A tryptophan sits in a loop just ahead of a helix bearing glutamates and small alanines, offering a binder a greasy surface with negative charge alongside. This site belongs to the target, a MerR HTH family regulatory protein from an unclassified Streptomyces, and the binder is a 122-residue nanobody.

Target sequence: MDLSDLQSRLWTAQEAAEAAGVEPNTVRNWKYRGHLPQARTESGRPMTTPAGQPLFRATDVIRAERTTRARARRTYGMPATTTV

Starting nanobody: QVQLVESGGGLVQPGGSLRLSCAASGFVDSIIVMGWYRQAPGKQRELVARFSVLGKTSYADSVKGRFTISGDNAKNTVYLQMNSLKPEDTAVYYCNAYLILRSGGRISENYWGQGTQVTVSS

Modelled complex:
């Protein structure tokens, strides 16, 4: 996947989880711990779905995944992807 | 909507190799994950390999080290390279795409190809 194609994409926690190969609670923990900012409009307002779910930029999800994987060190080997 | 077209199946001897292709068309910008599933006669369909839009891969334990999933984003295509094939790999292989439709409040859907037969026989 080309990262430039991802710059405009916005994901919920569930969509980000599928893309990053993690559980949705992991993505929510990234937000809670400050690794994953909620996407904002040009005016600075937080972006949500119409139902109020927070939206995240795909590029921020990539950064959050890389940051948290590095901290987990090599004790976990290759990350397992949850099948649905 | 998304259409998935598989190709590359066939008959091969044990120890042989095949490369499956799955081309996606339609609303492909909504695809989050593509993958391969297989179903042998009398068995449930099982995940073989998945490939996410972020390049994350995973494999069923039975195929690790033998199968490799890869993607070509410019062609909206995923490939499954199958090496060291065994009779147990005989199945219909289905391409799957998981995507989020934005209309109507972001509905997730799975799309399936028609399947391609892989037969490994001595």
């Amino acid at each position: 996947m080309d990262l430039s194609d991802l710059q405009s994409r916005l994901w919920t926690a569930q969509e980000a989880a599928e893309a990053a190969g993690v559980e949705p609670n992991t993505v929510r923990n990234w937000k809670y711990r400050g690794h994953l900012p909620q996407a904002r409009t040009e005016s600075g307002r937080p972006m949500t779905t119409p139902a109020g779910q927070p939206l995240f930029r795909a590029t921020d999800v990539i950064r959050a995944e890389r940051t948290t994987r590095a901290r987990a060190r090599r004790t976990y080997g290759m990350p397992a992807t949850t099948t649905v | 909507q998304v259409q998935l077209v598989e190709s590359g199946g066939g008959l091969v001897q044990p120890g042989g190799s095949l490369r499956l292709s799955c081309a996606a068309s339609g609303f492909v910008d909504s695809i989050i994950v593509m993958g391969w599933y297989r179903q042998a006669p009398g068995k449930q369909r099982e995940l073989v390999a998945r490939f996410s839009v972020l390049g994350k891969t995973s494999y069923a334990d039975s195929v690790k080290g033998r199968f490799t999933i890869s993607g070509d984003n410019a062609k909206n295509t995923v490939y499954l390279q199958m090496n060291s094939l065994k009779p147990e790999d005989t199945a219909v292989y289905y391409c799957n795409a998981y995507l989020i439709l934005r209309s109507g409040g972001r509905i997730s859907e799975n799309y399936w190809g028609q399947g391609t037969q892989v037969t490994v026989s001595s």

Every structure and outcome here reflects how a predictive model sees the interface, and none is a laboratory measurement. Numbering runs sequentially along each chain, without an antibody scheme.

At the start, the binder's I32 in CDR1 and V53 and L54 in CDR2 gather around target W11. In CDR3, Y98 lies against target E18 and R106 forms a salt bridge with target E15. Each round mutates the parent, meaning the best design so far.

## Round 1: D29G and L54W

Per the model, D29G with L54W probably impairs recognition of the target severely. In the parent, binder D29 makes a backbone hydrogen bond to target R9, while L54 nestles among target W11, A19, A20 and I62. The variant has no reliable pose. Tryptophan may be too bulky and glycine may loosen CDR1, but their effects cannot be separated, and both are dropped.

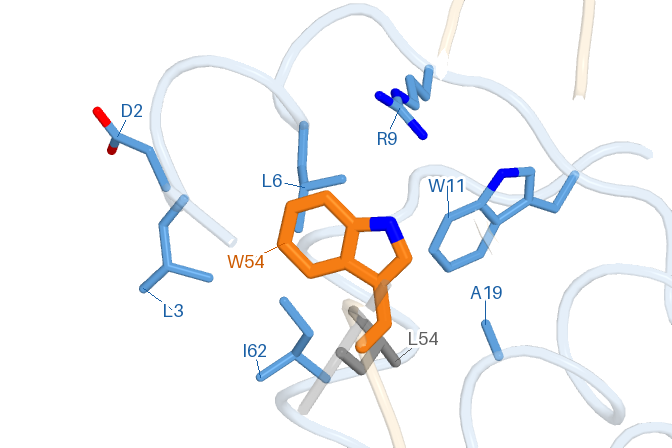
L54W laid onto the parent's pose, with the old side chain gray, the new one orange, and target residues including W11, A19 and I62 blue. These views use one predicted model apiece and draw its polar contacts as dashes; the discussion ignores those that don't recur across predictions.

## Round 2: V53W and I100Y

V53W and I100Y within the binding loops are predicted to disfavor binding strongly. The parent's V53 touches target M1 and W11, and its I100 rests against target E15. Both become large aromatics, and the model can no longer place the nanobody with confidence. Crowding at either position is plausible, and the parent stays.

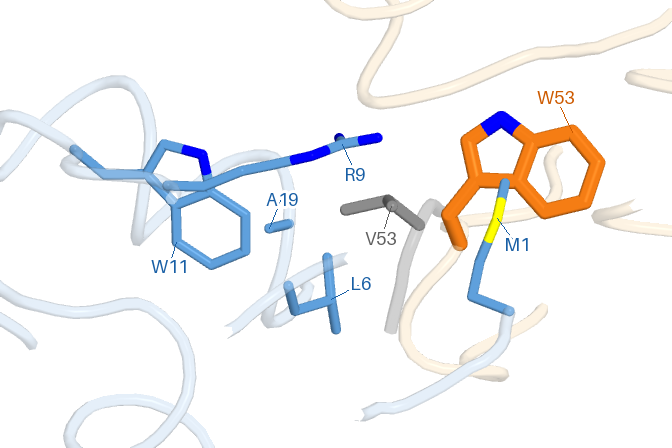
V53W overlaid on the parent's pose near target M1, W11 and A19.

## Round 3: L54W and S58L

Scoring L54W with S58L suggests much poorer predicted binding. Binder S58, in CDR2, has no lasting target contact to lose, yet the variant finds no dependable pose and is discarded. Since L54W also appears in round 1, suspicion falls on its bulk beside target W11, although neither round isolates it.

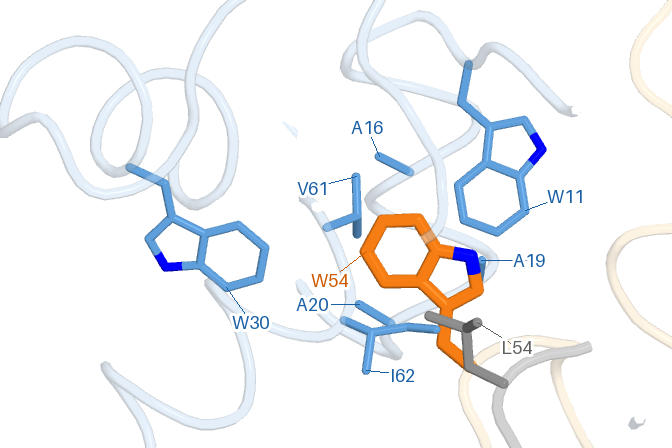
L54W on the parent's pose among target W11, A19, A20 and I62.

## Round 4: F51W and L54E

Per the model, F51W with L54E probably impairs recognition. Binder F51, in CDR2, makes no consistent contact with the target, whereas L54 occupies a nonpolar patch where burying a carboxylate would be costly. That explanation is only an inference, because the variant's pose is uncertain and F51W could disturb the loop itself. Neither is kept.

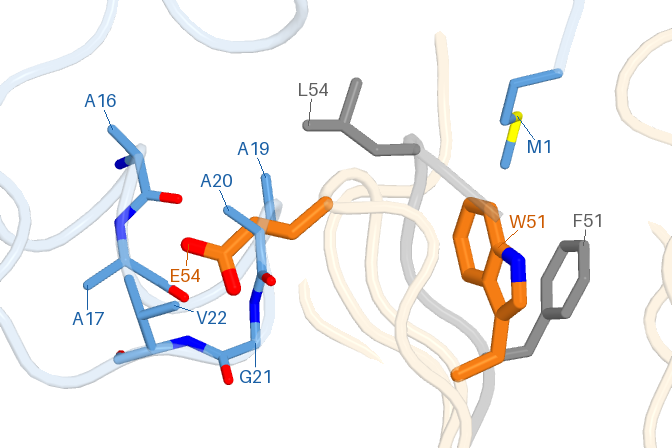
L54E and F51W on the parent's pose near target M1, A19 and A20.

## Round 5: L54I

L54I within CDR2 has an essentially neutral influence on predicted binding. Isoleucine meets target W11, A19, A20 and I62, just as leucine does. The patch apparently accepts different branching when size and hydrophobicity are preserved. With nothing gained, the parent keeps leucine.

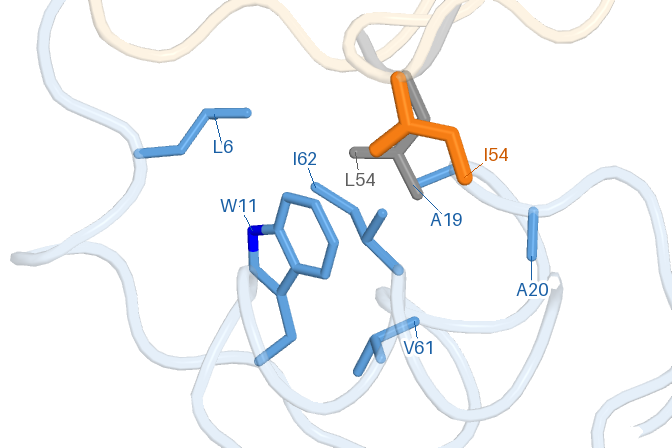
L54I with target W11, A19, A20 and I62.

## Round 6: I32F

Scoring I32F suggests poorer predicted binding. The parent's I32 fits against target W11, E18 and A19, where the greasy surface meets the acidic one, and with phenylalanine no convincing pose emerges. This mutation stands alone, so the loss belongs to position 32, perhaps because a broad, rigid ring cannot fit there. Isoleucine stays.

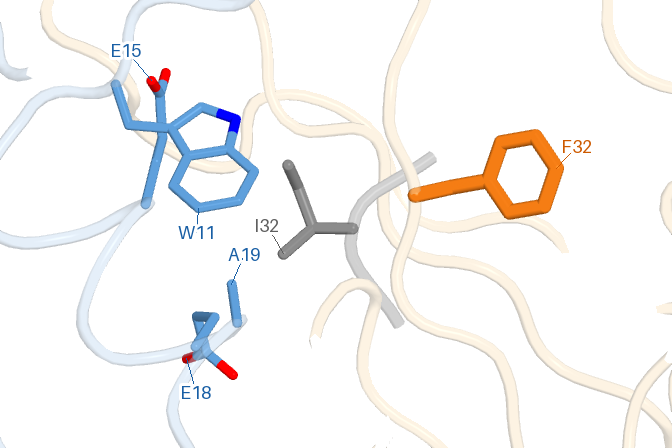
I32F on the parent's pose beside target W11, E15, E18 and A19.

## Round 7: Y98K

Per the model, Y98K probably enhances recognition of the target. Tyrosine simply leans on target E18, while lysine keeps that contact and adds a salt bridge. Elsewhere, binder I32 trades target E18 for E15, and binder K56 reaches target G21. Giving the glutamate a complementary partner is the likeliest source of the gain, and this variant becomes the parent.

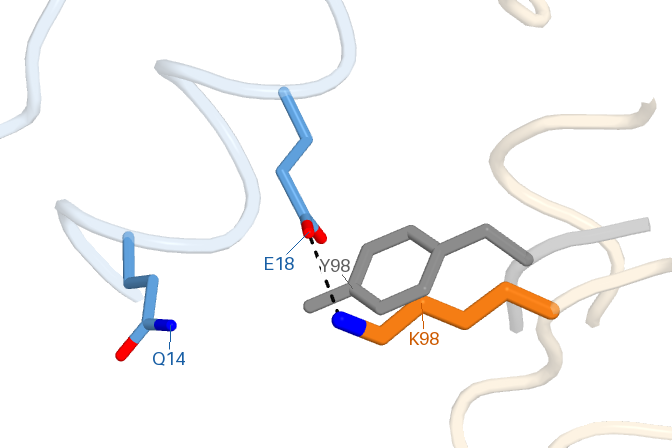
Y98K with target Q14 and E18.

## Round 8: I31F and R106H

I31F in CDR1 and R106H in CDR3 are together predicted to favor binding strongly. Binder I31 has a backbone hydrogen bond to target R9, which F31 only grazes. Binder H106 gives up arginine's hydrogen bond to the target L10 backbone and replaces the E15 salt bridge with a hydrogen bond, still resting on target T49 and L55.

Neighbors adjust too: binder S108 gains a hydrogen bond to target E15 and I32 regains target E18, while D29 loses its bond to target R9 and I100 eases away from E15. This mix of gains and losses does not readily explain so large an improvement, and neither mutation can claim it alone. Both pass into the new parent.

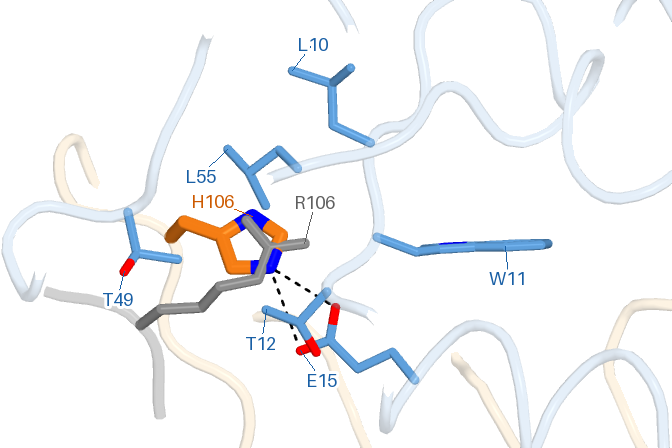
R106H with target L10, E15, T49 and L55.

## Round 9: S52T and S108D

Scoring S52T with S108D suggests far poorer predicted binding. In CDR2, T52 preserves serine's packing against target A19 and its hydrogen bond to that residue's backbone. Binder D108, however, loses serine's hydrogen bond to target E15. Repulsion between the carboxylates is a reasonable guess, though threonine's extra methyl group may also cost something. The parent keeps both serines.

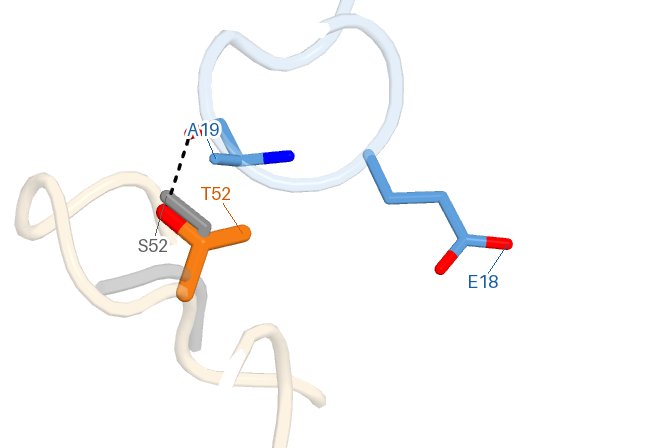
S52T with target E18 and A19.

## Round 10: L54M and K98H

Per the model, L54M with K98H probably improves recognition. Binder M54 retains leucine's contacts and extends to target M1, as a longer, flexible side chain can. Binder H98 exchanges lysine's packing and salt bridge with target E18 for a hydrogen bond, so a full positive charge may be unnecessary here. Either mutation could supply the gain, and both are carried forward.

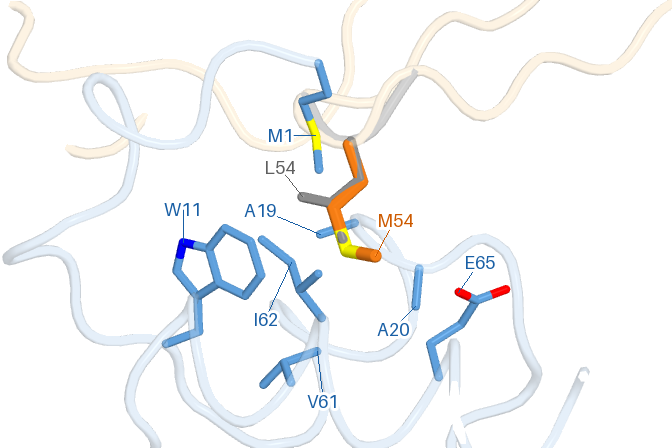
L54M with target M1, W11, A19, A20 and I62.

## Round 11: S30Y

S30Y within CDR1 has little influence on predicted binding. Tyrosine keeps serine's contact with target R9 and adds a hydrogen bond to target W11. Meanwhile, packing against target M1 passes from binder M54 to V53, and packing against target E15 from binder H106 to H98. An added hydrogen bond need not pay, since its partners must first shed water. The parent is unchanged.

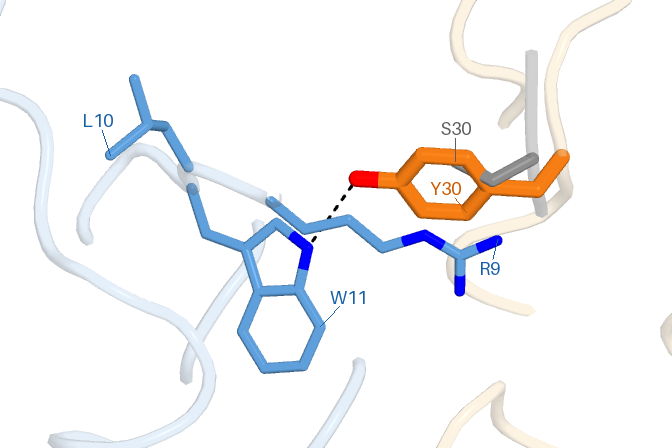
S30Y with target R9, L10 and W11.

## Round 12: V53I and G105A

Scoring V53I with G105A suggests roughly unchanged binding in the model. Binder I53 adds target L6 to valine's contacts with W11 and A19, while A105 in CDR3, like glycine, merely brushes target P50. Binder D29 gains a salt bridge and S30 a hydrogen bond, both with target R9. These additions seem to matter little, and neither mutation is adopted.

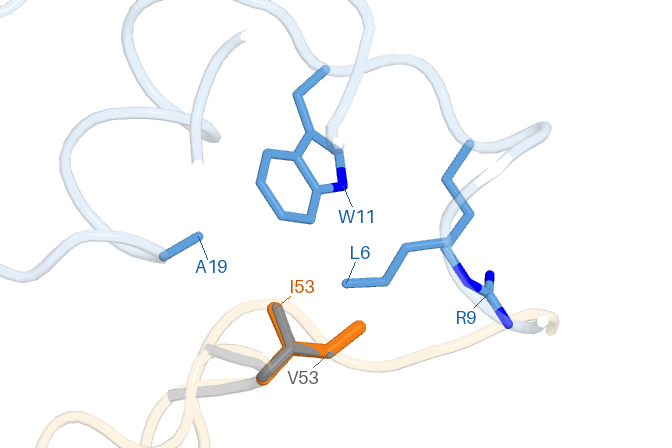
V53I with target L6, R9, W11 and A19.

## Round 13: I32L and S52E

Per the model, I32L with S52E probably damages recognition badly. The parent's I32 touches target W11, E15, E18 and A19, and its S52 hydrogen-bonds to the A19 backbone. The variant cannot be placed reliably and is dropped. Glutamate is longer than serine and lacks its hydroxyl donor, while leucine branches differently from isoleucine, so either could spoil a close fit.

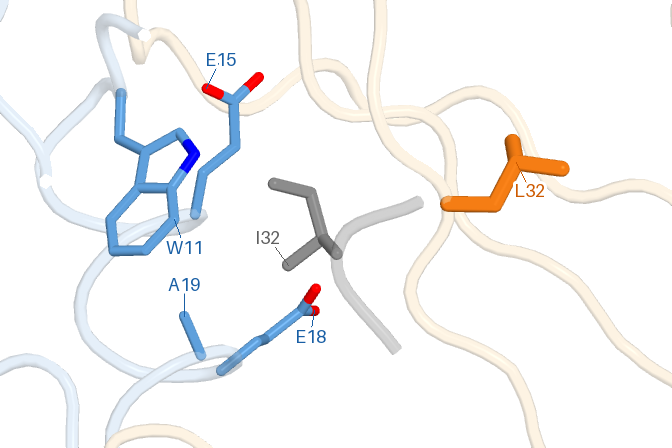
I32L on the parent's pose beside target W11, E15, E18 and A19.

## Round 14: D29Y and I100L

D29Y and I100L within the binding loops are predicted to be neutral for binding. Binder D29 has no stable partner in this parent, and Y29 only skims target R9. Binder L100, like isoleucine, lightly touches target L10 and E15, but no longer W11, and H106 picks up target L10. Both mutated positions look peripheral, and the parent stands.

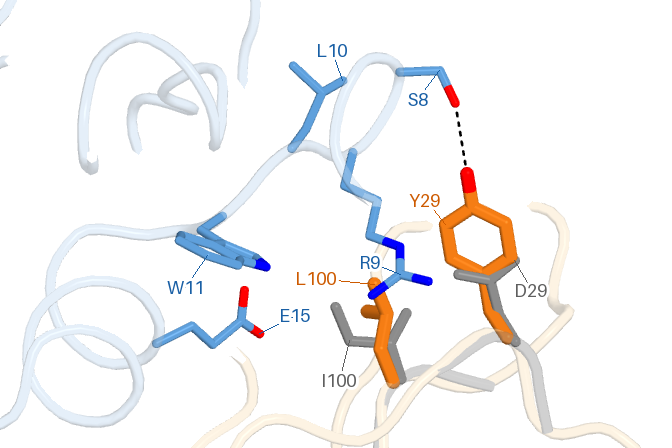
I100L and D29Y with target R9, L10, W11 and E15.

## Round 15: I32R and H106K

Scoring I32R with H106K suggests much weaker predicted binding. Positive charges might seem suited to target E15 and E18, but the variant has no trustworthy pose. Arginine puts a long, charged chain where binder I32 meets target W11 and A19, and lysine removes the ring that H106 lays against target E15, T49 and L55. Shape may matter more than charge here, and both are rejected.

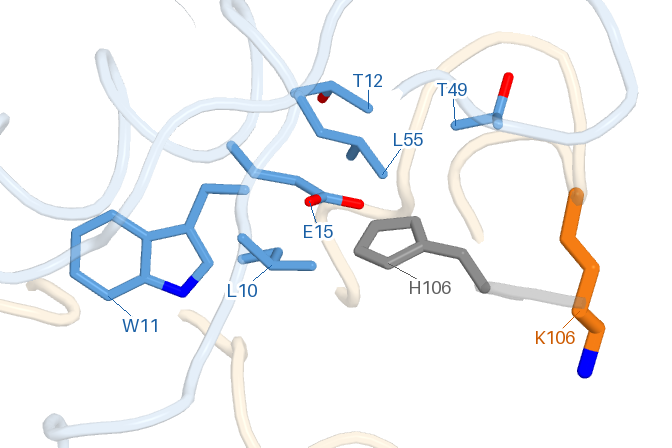
H106K on the parent's pose near target E15, T49 and L55.

## Round 16: V53P

Per the model, V53P probably impairs recognition severely. The parent's V53 sits against target W11 and A19, and the proline variant yields no settled pose. Proline is nonpolar and similar in size, so its restricted backbone and missing amide hydrogen are the likelier trouble, possibly distorting CDR2. Valine stays.

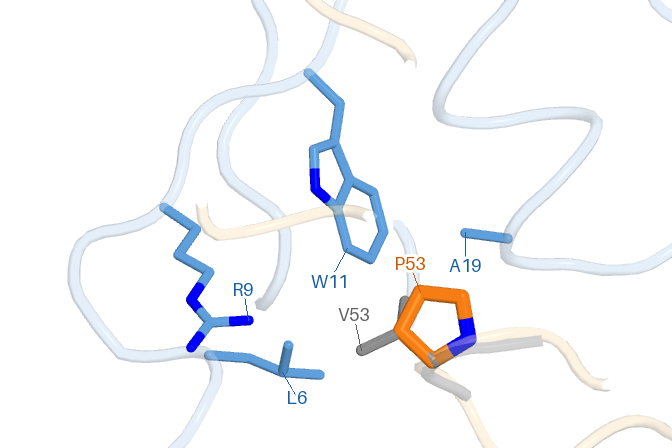
V53P on the parent's pose near target L6, R9, W11 and A19.

## Round 17: M54F

M54F within CDR2 is predicted to disfavor binding sharply. Phenylalanine keeps all of methionine's partners and adds target L6 and V61, so the contacts alone do not explain the loss. A rigid ring may fit only with strain, which would agree with the earlier tryptophan variants at this position. The parent keeps methionine.

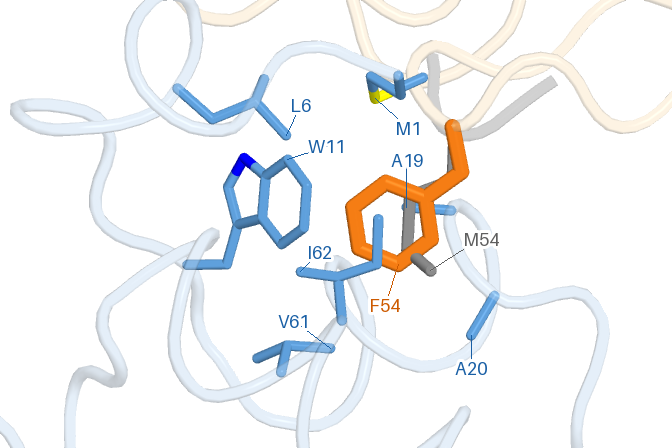
M54F with target M1, L6, W11, V61 and I62.

## Round 18: G105W and H106Y

Scoring G105W with H106Y suggests about the same predicted binding. Binder W105 settles against target P50, which glycine hardly reaches. Binder Y106 keeps histidine's packing and its hydrogen bond to target E15, and adds target T12. Binder H98 also engages E15, and D29 forms a salt bridge with target R9. This edge apparently has room for larger rings without rewarding the pair, which is not kept.

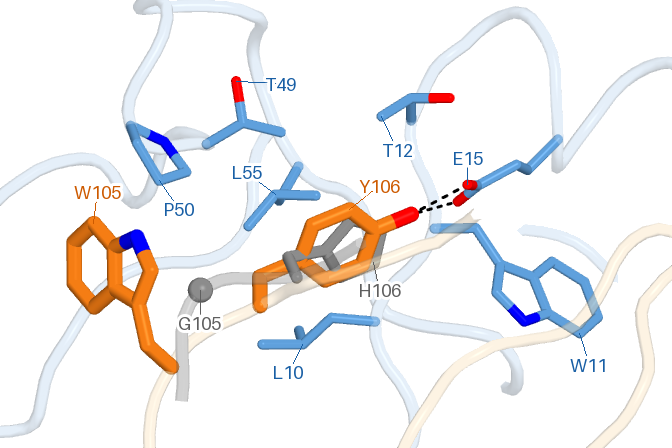
H106Y and G105W with target T12, E15, T49, P50 and L55.

## The final design and what the target wants

The best design overall is the parent from round 10, carrying I31F, L54M, Y98H and R106H relative to the start. Its predicted binding is far better than the starting nanobody's, and its interface is modelled with confidence.

Final nanobody: QVQLVESGGGLVQPGGSLRLSCAASGFVDSFIVMGWYRQAPGKQRELVARFSVMGKTSYADSVKGRFTISGDNAKNTVYLQMNSLKPEDTAVYYCNAHLILRSGGHISENYWGQGTQVTVSS

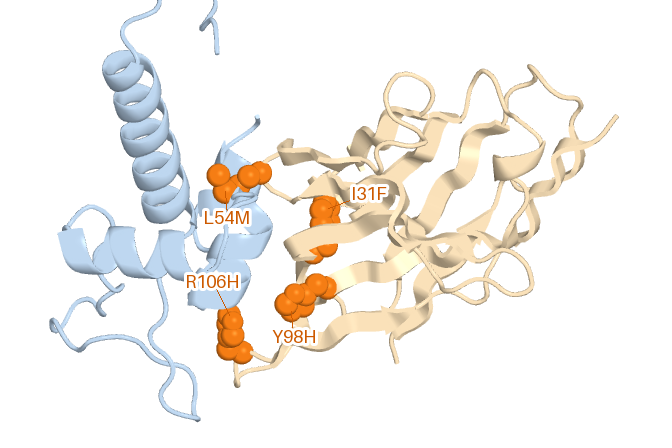
The whole final complex, with the target pale blue, the binder pale orange, and side chains that differ from the start as orange spheres.

The predictions favor medium-sized, nonaromatic hydrophobic side chains against target W11, A19, A20 and I62. On the binder, that means isoleucine at 32, valine or isoleucine at 53, and methionine at 54, where leucine and isoleucine also serve. Beside them, the best design retains S52, bonded to the target A19 backbone, and K56, paired with target E65 but never varied.

For the acidic side, the predictions favor polar partners: lysine or histidine at binder position 98 for target E18, and serine at 108 with a hydrogen-bonding ring at 106, histidine or tyrosine, for target E15. F31 arrives together with H106, so its own contribution is unknown.

They disfavor aromatic rings at binder positions 32 and 54 and proline at 53. Acidic residues at 52, 54 or 108, tryptophan at 53, arginine at 32 and lysine at 106 also deserve caution, though each appears only in a pair. Extra contacts around target R9 and P50 bring no clear predicted gain, so a comfortable fit around W11 and suitable partners for the glutamates come first.